Mutating a nanobody against a Microbacterium KfrA domain protein

The target is a KfrA N-terminal DNA-binding domain-containing protein from an unclassified Microbacterium.

Target sequence: MSIKPAAVSDDVFERVLAAIEVMAGSATLRRTKREIEKVAGLAHATVARAFAQDLREPTRYAINERFNALQGETGGLSAEGVEERNKDEQLEQGKERIKVLEGERAVHLQTIYALWLASQPDQSAAPIVRIKRPRSPNLQ

Starting nanobody, numbered straight along the chain: QVQLQESGGGLVQPGGSLRLSCAASGDDFVIIRMGWYRQSPGKQRELVATIGILGTTKHVYSVKGRFTISRENAKNAWYLQMNSLKPEDTGVYYCHAKLLKGGDSWGQGTQVTVSS

Predicted complex (target, then binder):
């Protein structure tokens, strides 16, 4: 004989659902089942049983579906945490773009310098870098 | 803490109608289920109607078809429309709220008397 977990009350499902809605409207609350426990004031085991029961025998509350939609691709971060992550990613992309543009500028400057030297009267007795240190060429 | 305030009770003739209102006020609360209970003299408080977070209503059989619970979530208010009132509906009506973190909040009660 297998032992089934005790059935979770409608009260517990209603509290879990309300917690999910509170978290959806909050910029600061993390989007995790742990946060549901805190917001609803429910024990970890109680919340775990509610999600397990809803998964095995889907209820009208649909808490698994609703929680998965709440969490989405956040990884459990709050709305503020997602925004901060996105800002950091944009900053990193900007830094990489600046590095690329700086590299392109360096190549352009070296090309202009080389063309300028080639257009000068014959002064080939001195190597190209002997008087000045031009930037290293990025010939790519 | 949540405070509940009922209104709309009174004296009415059999077959008449009343509308009870409940407004919730206070800081930092979330109501997950709203309801109405009543208590007749010498009896225990009994459920009349509830409305849950998904909008599902339940009514005790003796009032089904005559009473309708409704809500305005934006106002933290709920209502009991009582039609076709009978003398046996006489009693003190209490609004009730079930809170997100557990626990119950109750109003002070409003008297409804159905008598000719």
């Amino acid at each position: 004989m297998s032992i089934k977990p005790a059935a979770v009350s409608d009260d517990v499902f209603e509290r879990v659902l309300a917690a999910i809605e509170v978290m959806a409207g909050s910029a600061t609350l993390r989007r995790t089942k742990r946060e549901i426990e805190k917001v609803a004031g429910l024990a970890h085991a109680t919340v775990a049983r509610a999600f397990a029961q809803d998964l095995r025998e889907p209820t009208r509350y649909a808490i698994n579906e609703r929680f998965n939609a709440l969490q989405g691709e956040t990884g459990g971060l709050s709305a503020e945490g997602v925004e901060e992550r996105n800002k950091d990613e944009q900053l990193e992309q900007g830094k990489e773009r600046i590095k690329v543009l700086e590299g392109e500028r360096a190549v352009h400057l070296q090309t202009i310098y080389a063309l300028w030297l080639a257009s000068q009267p014959d002064q080939s007795a001195a190597p190209i870098v002997r008087i000045k240190r031009p930037r290293s060429p990025n010939l790519q | 803490q949540v405070q509940l305030q009922e209104s709309g009770g009174g004296l009415v003739q059999p077959g008449g109608s009343l509308r009870l209102s409940c407004a919730a006020s206070g800081d930092d609360f979330v109501i997950i289920r709203m309801g109405w209970y009543r208590q007749s003299p010498g009896k225990q408080r009994e459920l009349v109607a509830t409305i849950g977070i998904l909008g599902t209503t339940k009514h005790v059989y003796s009032v089904k078809g005559r009473f309708t619970i409704s809500r305005e979530n934006a106002k933290n208010a709920w209502y009991l429309q009582m039609n076709s009132l009978k003398p046996e509906d006489t009693g003190v009506y209490y609004c009730h709220a079930k809170l997100l973190k557990g626990g119950d909040s109750w109003g002070q009660g409003t008297q409804v008397t159905v008598s000719s």

All structures and effects described here come from computational prediction, and none has been measured.

The first mutant is T56->I, in the nanobody's CDR2, where the threonine has no lasting contact with the target. Modeling suggests that the binder retains its affinity, so the parent sequence stays as it is. The isoleucine rests against target R60, but this extra touch on a loop apparently adds little.

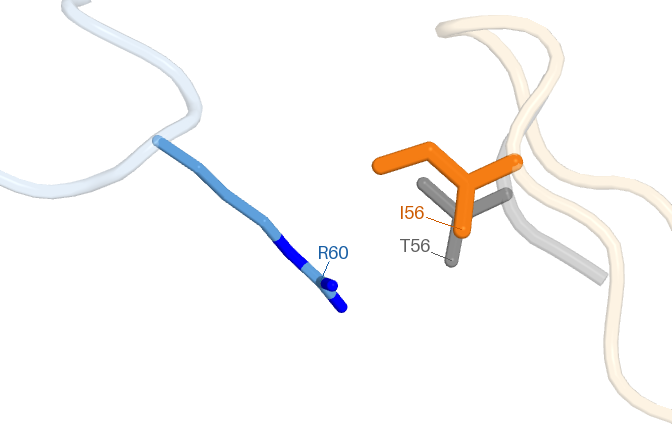
T56->I near target R60, with the old side chain gray, the new one orange and target residues blue. In every panel, a dashed line is a polar contact in that particular model; only those that persist from model to model count as bonds in the text.

Also in CDR2, L54->S replaces a leucine that lies against target L17 and Y61. According to the prediction, this mutant binds far worse than the parent sequence, and it cannot be placed on the target with confidence. A small, polar serine probably leaves that hydrophobic patch uncovered.

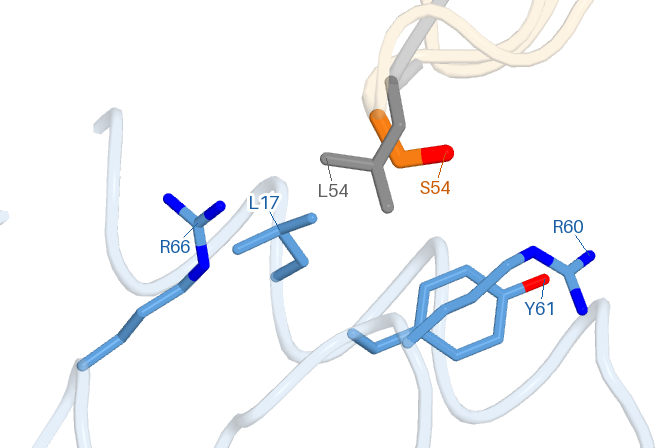
L54->S with target L17, R60, Y61 and R66.

Next door, nanobody I53 sits against E14, L17 and A18 on a target helix. Consider I53->K, which is predicted to leave binding about the same and is not kept. The lysine preserves all three contacts, adding a backbone hydrogen bond to E14 and a salt bridge with E21. Its long carbon chain may stand in for isoleucine, while the exposed charge pair gains little over contact with water.

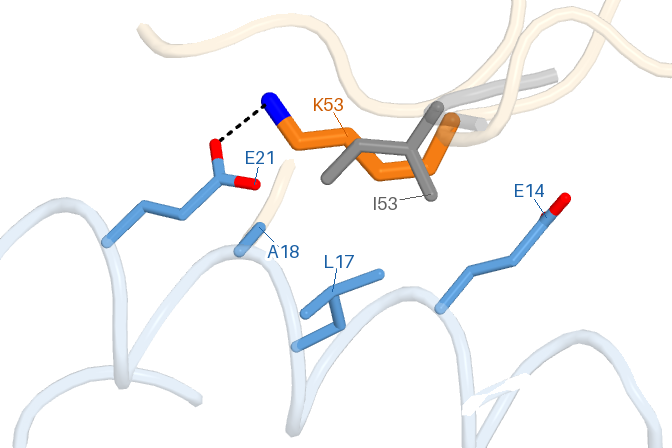
I53->K with target E14, L17, A18 and E21.

In CDR3, K98->A removes a lysine that forms a salt bridge with target D11. Modeling suggests that the binder gains affinity, and this mutant becomes the parent sequence. The alanine has no regular contact with the target, so the contacts do not explain the gain. One possibility is that the lysine crowded nanobody R33, which also pairs with D11.

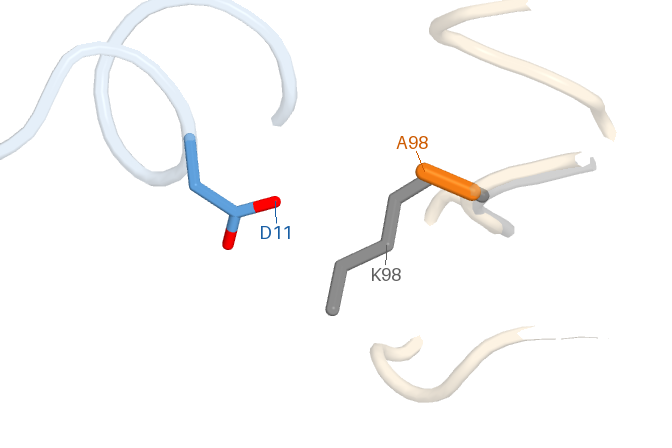
K98->A with target D11.

K101->Q changes a CDR3 residue that hydrogen bonds through its backbone to target R15 and also bonds to the backbone of target K38. According to the prediction, the mutant binds about as well as the parent sequence, which stays in place. Glutamine keeps the R15 bond and trades K38 for the backbone of V39. A neutral hydrogen bond donor seems able to do the lysine's job.

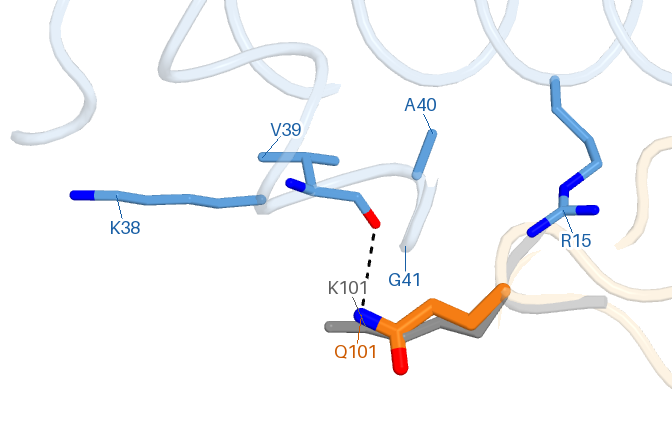
K101->Q with target R15, K38, V39, A40 and G41.

Nanobody I53 contacts target E14, L17 and A18, while K101 bonds to R15 and the K38 backbone. Consider I53->L together with K101->R, a pair expected to worsen binding and therefore dropped. The arginine keeps both bonds and adds the V39 backbone, but the leucine reaches only L17 and A18. Losing E14 may be the cost, though this mutant cannot separate the two mutations.

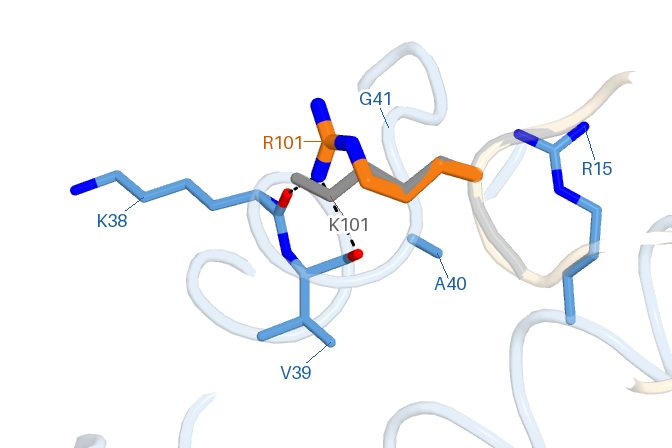
K101->R with target R15, K38, V39, A40 and G41.

The next mutant combines L54->A, at the leucine covering target L17 and Y61, with K101->Q, at the lysine bonded to R15 and K38. Modeling suggests that the binder loses a great deal of affinity. Alanine touches only Y61, and glutamine bonds to the K38 and V39 backbones but loses R15. Elsewhere, nanobody I32 comes off target E14, and L100 comes off A18 and A19. Since K101->Q alone made little difference, the shortened side chain at 54 is the likely cause, and its effect seems to spread across the interface.

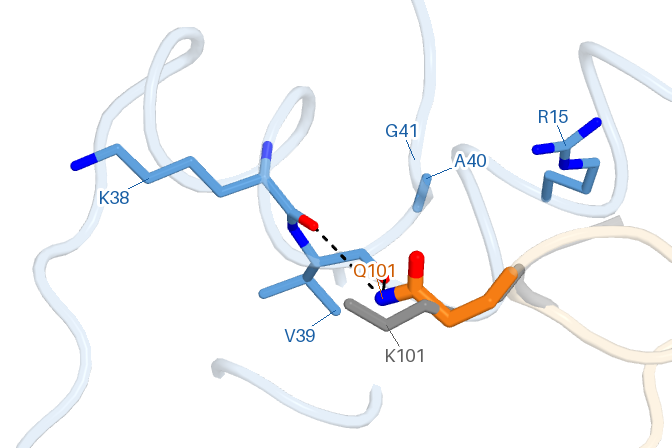
K101->Q with target R15, K38, V39, A40 and G41.

In CDR1, I32->R replaces a residue lying against target E14 and R15, and the accompanying R33->N replaces one that forms salt bridges with D11 and E14. According to the prediction, this mutant binds far worse than the parent sequence, with no reliable binding position. It puts a positive charge beside target R15 and removes the partner of two acids, and either could be responsible.

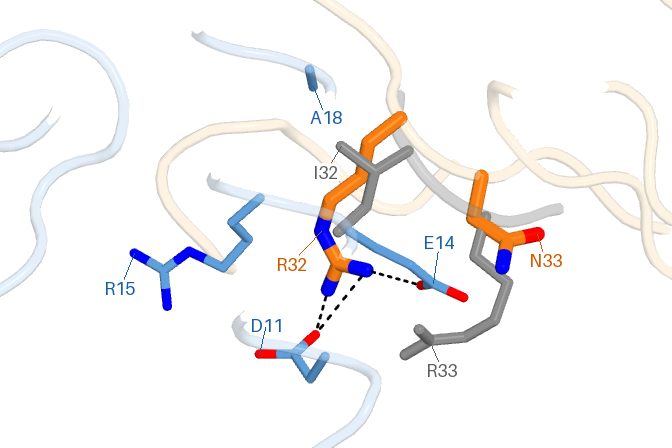
I32->R and R33->N with target D11, E14, R15 and A18.

Besides the R33 salt bridges to target D11 and E14, the parent sequence has L100 in CDR3, which bonds through its backbone to R15 and nestles against R15, A18, A19 and A40. Consider R33->T with L100->I, which together lower the predicted affinity. Threonine manages only a hydrogen bond to E14. Isoleucine keeps the backbone bond, A18, A19 and A40, and swaps its packing against R15 for V39, while nanobody K101 loses its bond to K38. The missing salt bridges look like the larger disruption, but neither mutation is isolated here.

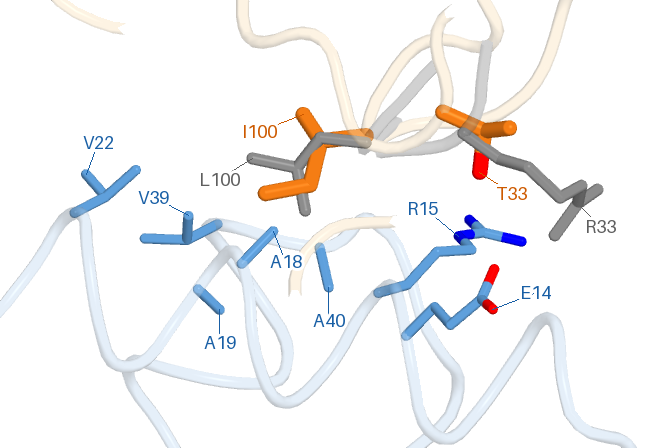
L100->I and R33->T with target E14, R15, A18, A19, V22, V39 and A40.

L99->E and L100->D change two adjacent CDR3 leucines, the first only grazing target R15 and the second seated against R15, A18, A19 and A40. Modeling suggests that the binder loses much of its affinity, and no dependable complex emerges. Acids might seem a good match for R15, but the surface around position 100 is largely nonpolar and probably offers a charge little compensation for leaving water.

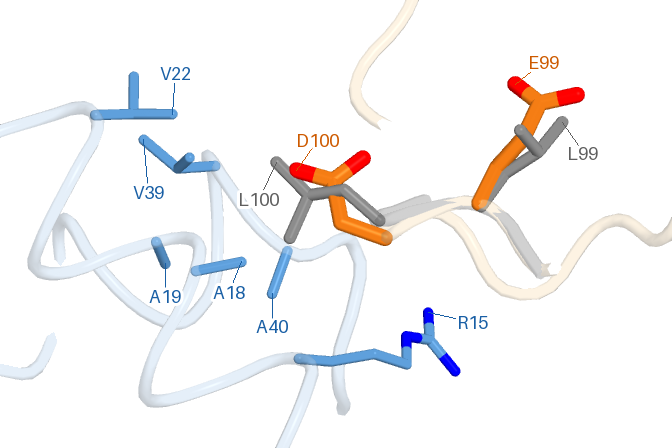
L100->D and L99->E laid onto the earlier design's pose, with target R15, A18, A19, V22, V39 and A40.

G52->N adds a side chain in CDR2 where glycine just brushes target E14, and comes with K101->R, at the lysine bonded to R15 and the K38 backbone. According to the prediction, the mutant binds better than the parent sequence, and both mutations are carried forward alongside K98->A. Asparagine lies against E14 and hydrogen bonds to it, while arginine keeps the lysine's bonds and adds the V39 backbone. Both offer hydrogen bond donors to target oxygens, so either or both could supply the gain.

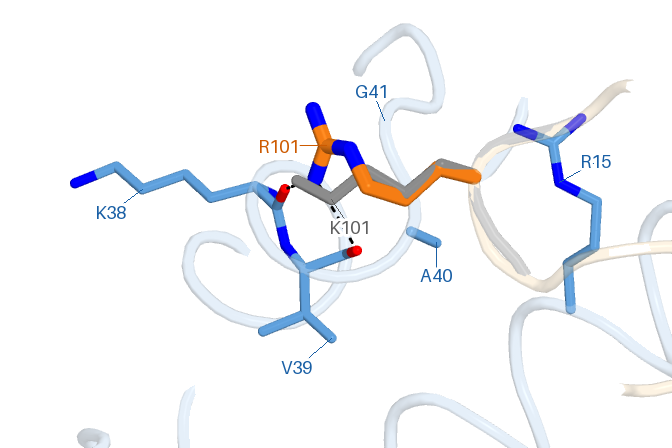
K101->R with target R15, K38, V39, A40 and G41.

In this new parent sequence, L100 still sits against target R15, A18, A19 and A40. Consider L100->D by itself, which is predicted to worsen binding sharply and leaves the nanobody's placement uncertain. The aspartate is thus enough to do the damage without L99->E, most likely by forcing a charge against the target's alanines.

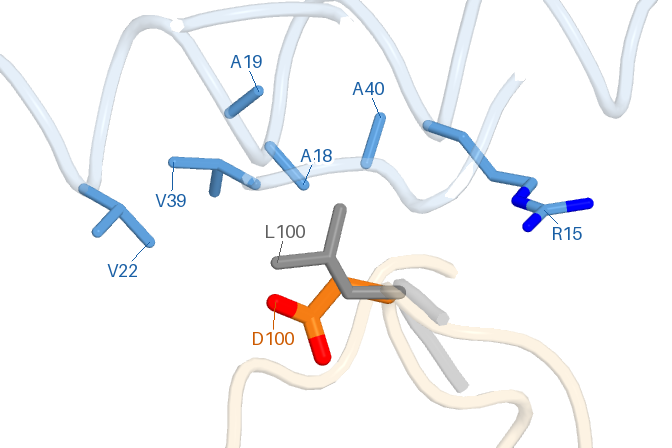
L100->D with target R15, A18, A19, V22, V39 and A40.

R33->N, now alone, takes away the arginine that bridges target D11 and E14. Modeling suggests that the binder loses affinity heavily, again without a trustworthy bound structure. No help from I32->R is needed for this. Asparagine is presumably too short to span the two acids, and it has no charge to balance them.

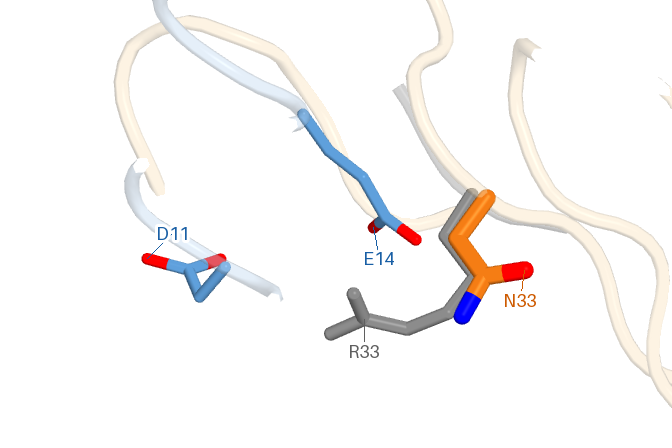
R33->N with target D11 and E14.

L54->E alters the CDR2 leucine that now contacts target L17, R60 and Y61. According to the prediction, the mutant binds far worse than the parent sequence. Glutamate keeps L17 and forms a salt bridge with R60, but loses Y61. Nanobody N52 also stops packing against target E14, and I53 against E14 and L17. Taken with serine and alanine, this suggests that the site needs hydrophobic bulk to seat the whole loop, and that a charge pair is no substitute.

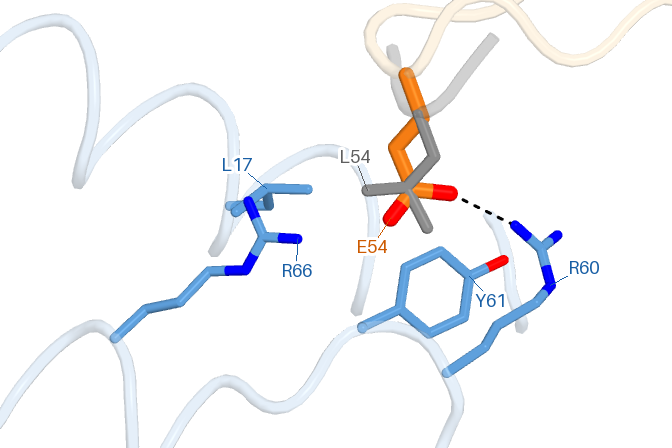
L54->E with target L17, R60, Y61 and R66.

Back in CDR3, L100 has its backbone bond to target R15 and its contacts with R15, A18, A19 and A40. Consider L100->I alone, which is expected to improve binding and joins the parent sequence. Isoleucine keeps the bond and all three alanines but no longer packs against R15. No contact is added, so a better fit of its branched shape is only a guess. The result does point to R33->T as the problem in the earlier pairing, although that parent sequence was different.

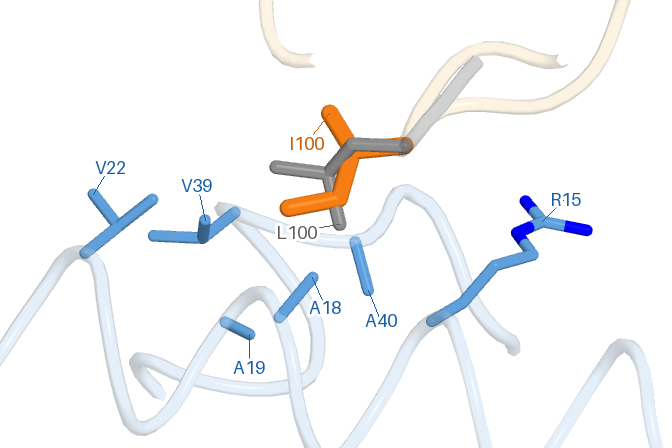
L100->I with target R15, A18, A19, V22, V39 and A40.

R33->K keeps the positive charge at the CDR1 position paired with target D11 and E14. Modeling suggests that the binder loses affinity, so arginine stays. Lysine holds E14 but lets go of D11. Charge alone appears insufficient, probably because arginine's broad guanidinium group can engage both acids at once, as lysine, threonine and asparagine do not.

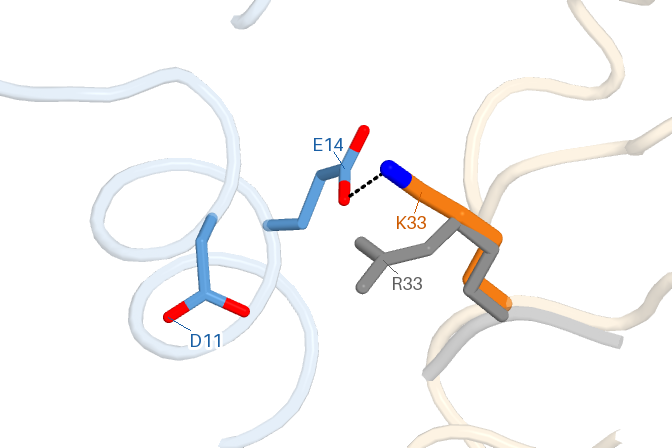
R33->K with target D11 and E14.

R101->F replaces the CDR3 arginine, which at this point bonds through its backbone to target R15 and also to the V39 backbone. According to the prediction, the mutant binds worse than the parent sequence. Phenylalanine keeps the R15 bond and leans on A40 and G41, and nanobody I100 picks up V39, but the hydrogen bond to V39 is gone. The end of this target helix seems to prefer a donor, which lysine, glutamine and arginine all provide.

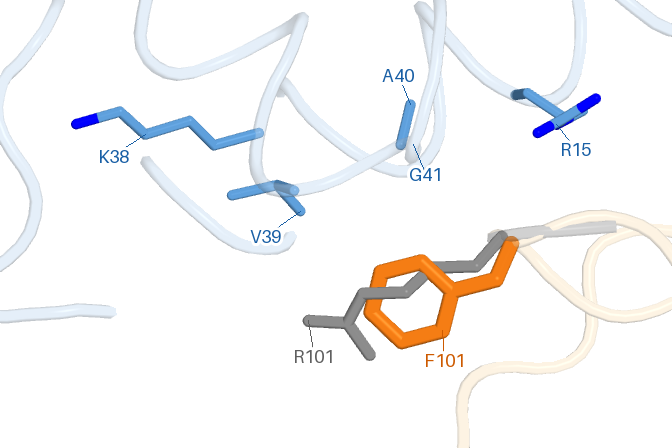
R101->F with target R15, K38, V39, A40 and G41.

Nanobody I32 rests on target E14 and R15, and R101 bonds to R15 and V39. Consider I32->G with R101->Y, which together are predicted to weaken binding greatly and give no convincing binding position. Glycine strips away the side chain at 32, and tyrosine brings a rigid ring to a spot where phenylalanine was already unfavorable. How the loss divides between them is unknown.

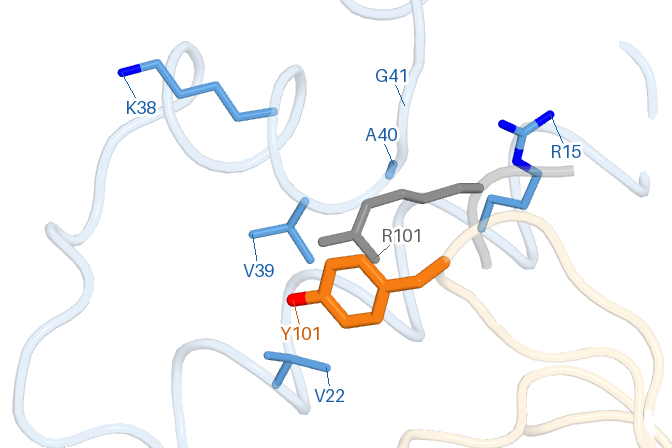
R101->Y with target R15, V22, K38, V39, A40 and G41.

The best design overall carries G52->N, K98->A, L100->I and K101->R. Its modeled interface is confident, and it is predicted to bind far better than the starting nanobody.

Final sequence: QVQLQESGGGLVQPGGSLRLSCAASGDDFVIIRMGWYRQSPGKQRELVATINILGTTKHVYSVKGRFTISRENAKNAWYLQMNSLKPEDTGVYYCHAALIRGGDSWGQGTQVTVSS

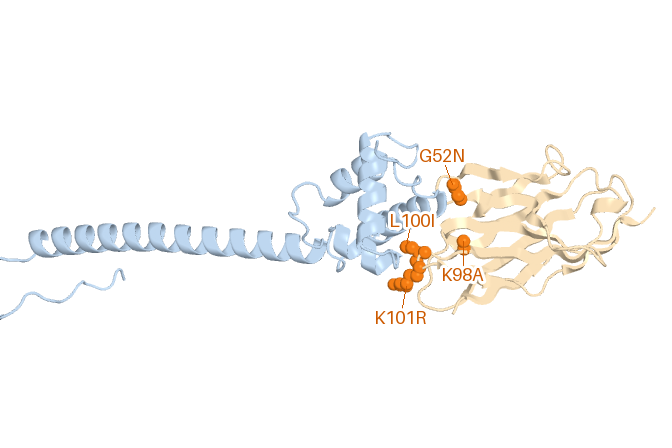
The whole final complex, with the target pale blue, the nanobody pale orange and the side chains that differ from the start as orange spheres.

For this target, the predictions favor a binder anchored by three nanobody positions. Position 33 wants arginine, to pair with both target D11 and E14. Position 54 wants a sizeable hydrophobic side chain such as leucine against L17, R60 and Y61. Position 100 wants an aliphatic one against A18, A19 and A40, with isoleucine ahead of leucine.

Around those anchors, the predictions favor a long hydrogen bond donor at 101 for the target backbone at K38 and V39, and alanine over lysine at 98. Asparagine at 52 and isoleucine at 32 both sit against target E14 in the best design, though neither position was changed alone. Nanobody V30 also contacts target V22 but was never varied. Position 53 accepts isoleucine or lysine, and 56 threonine or isoleucine.

The things to avoid are a small or acidic residue at 54, an acid at 100, a shorter side chain at 33 and an aromatic ring at 101. An extra salt bridge is no guarantee of better predicted binding here, especially when it comes at the price of hydrophobic packing.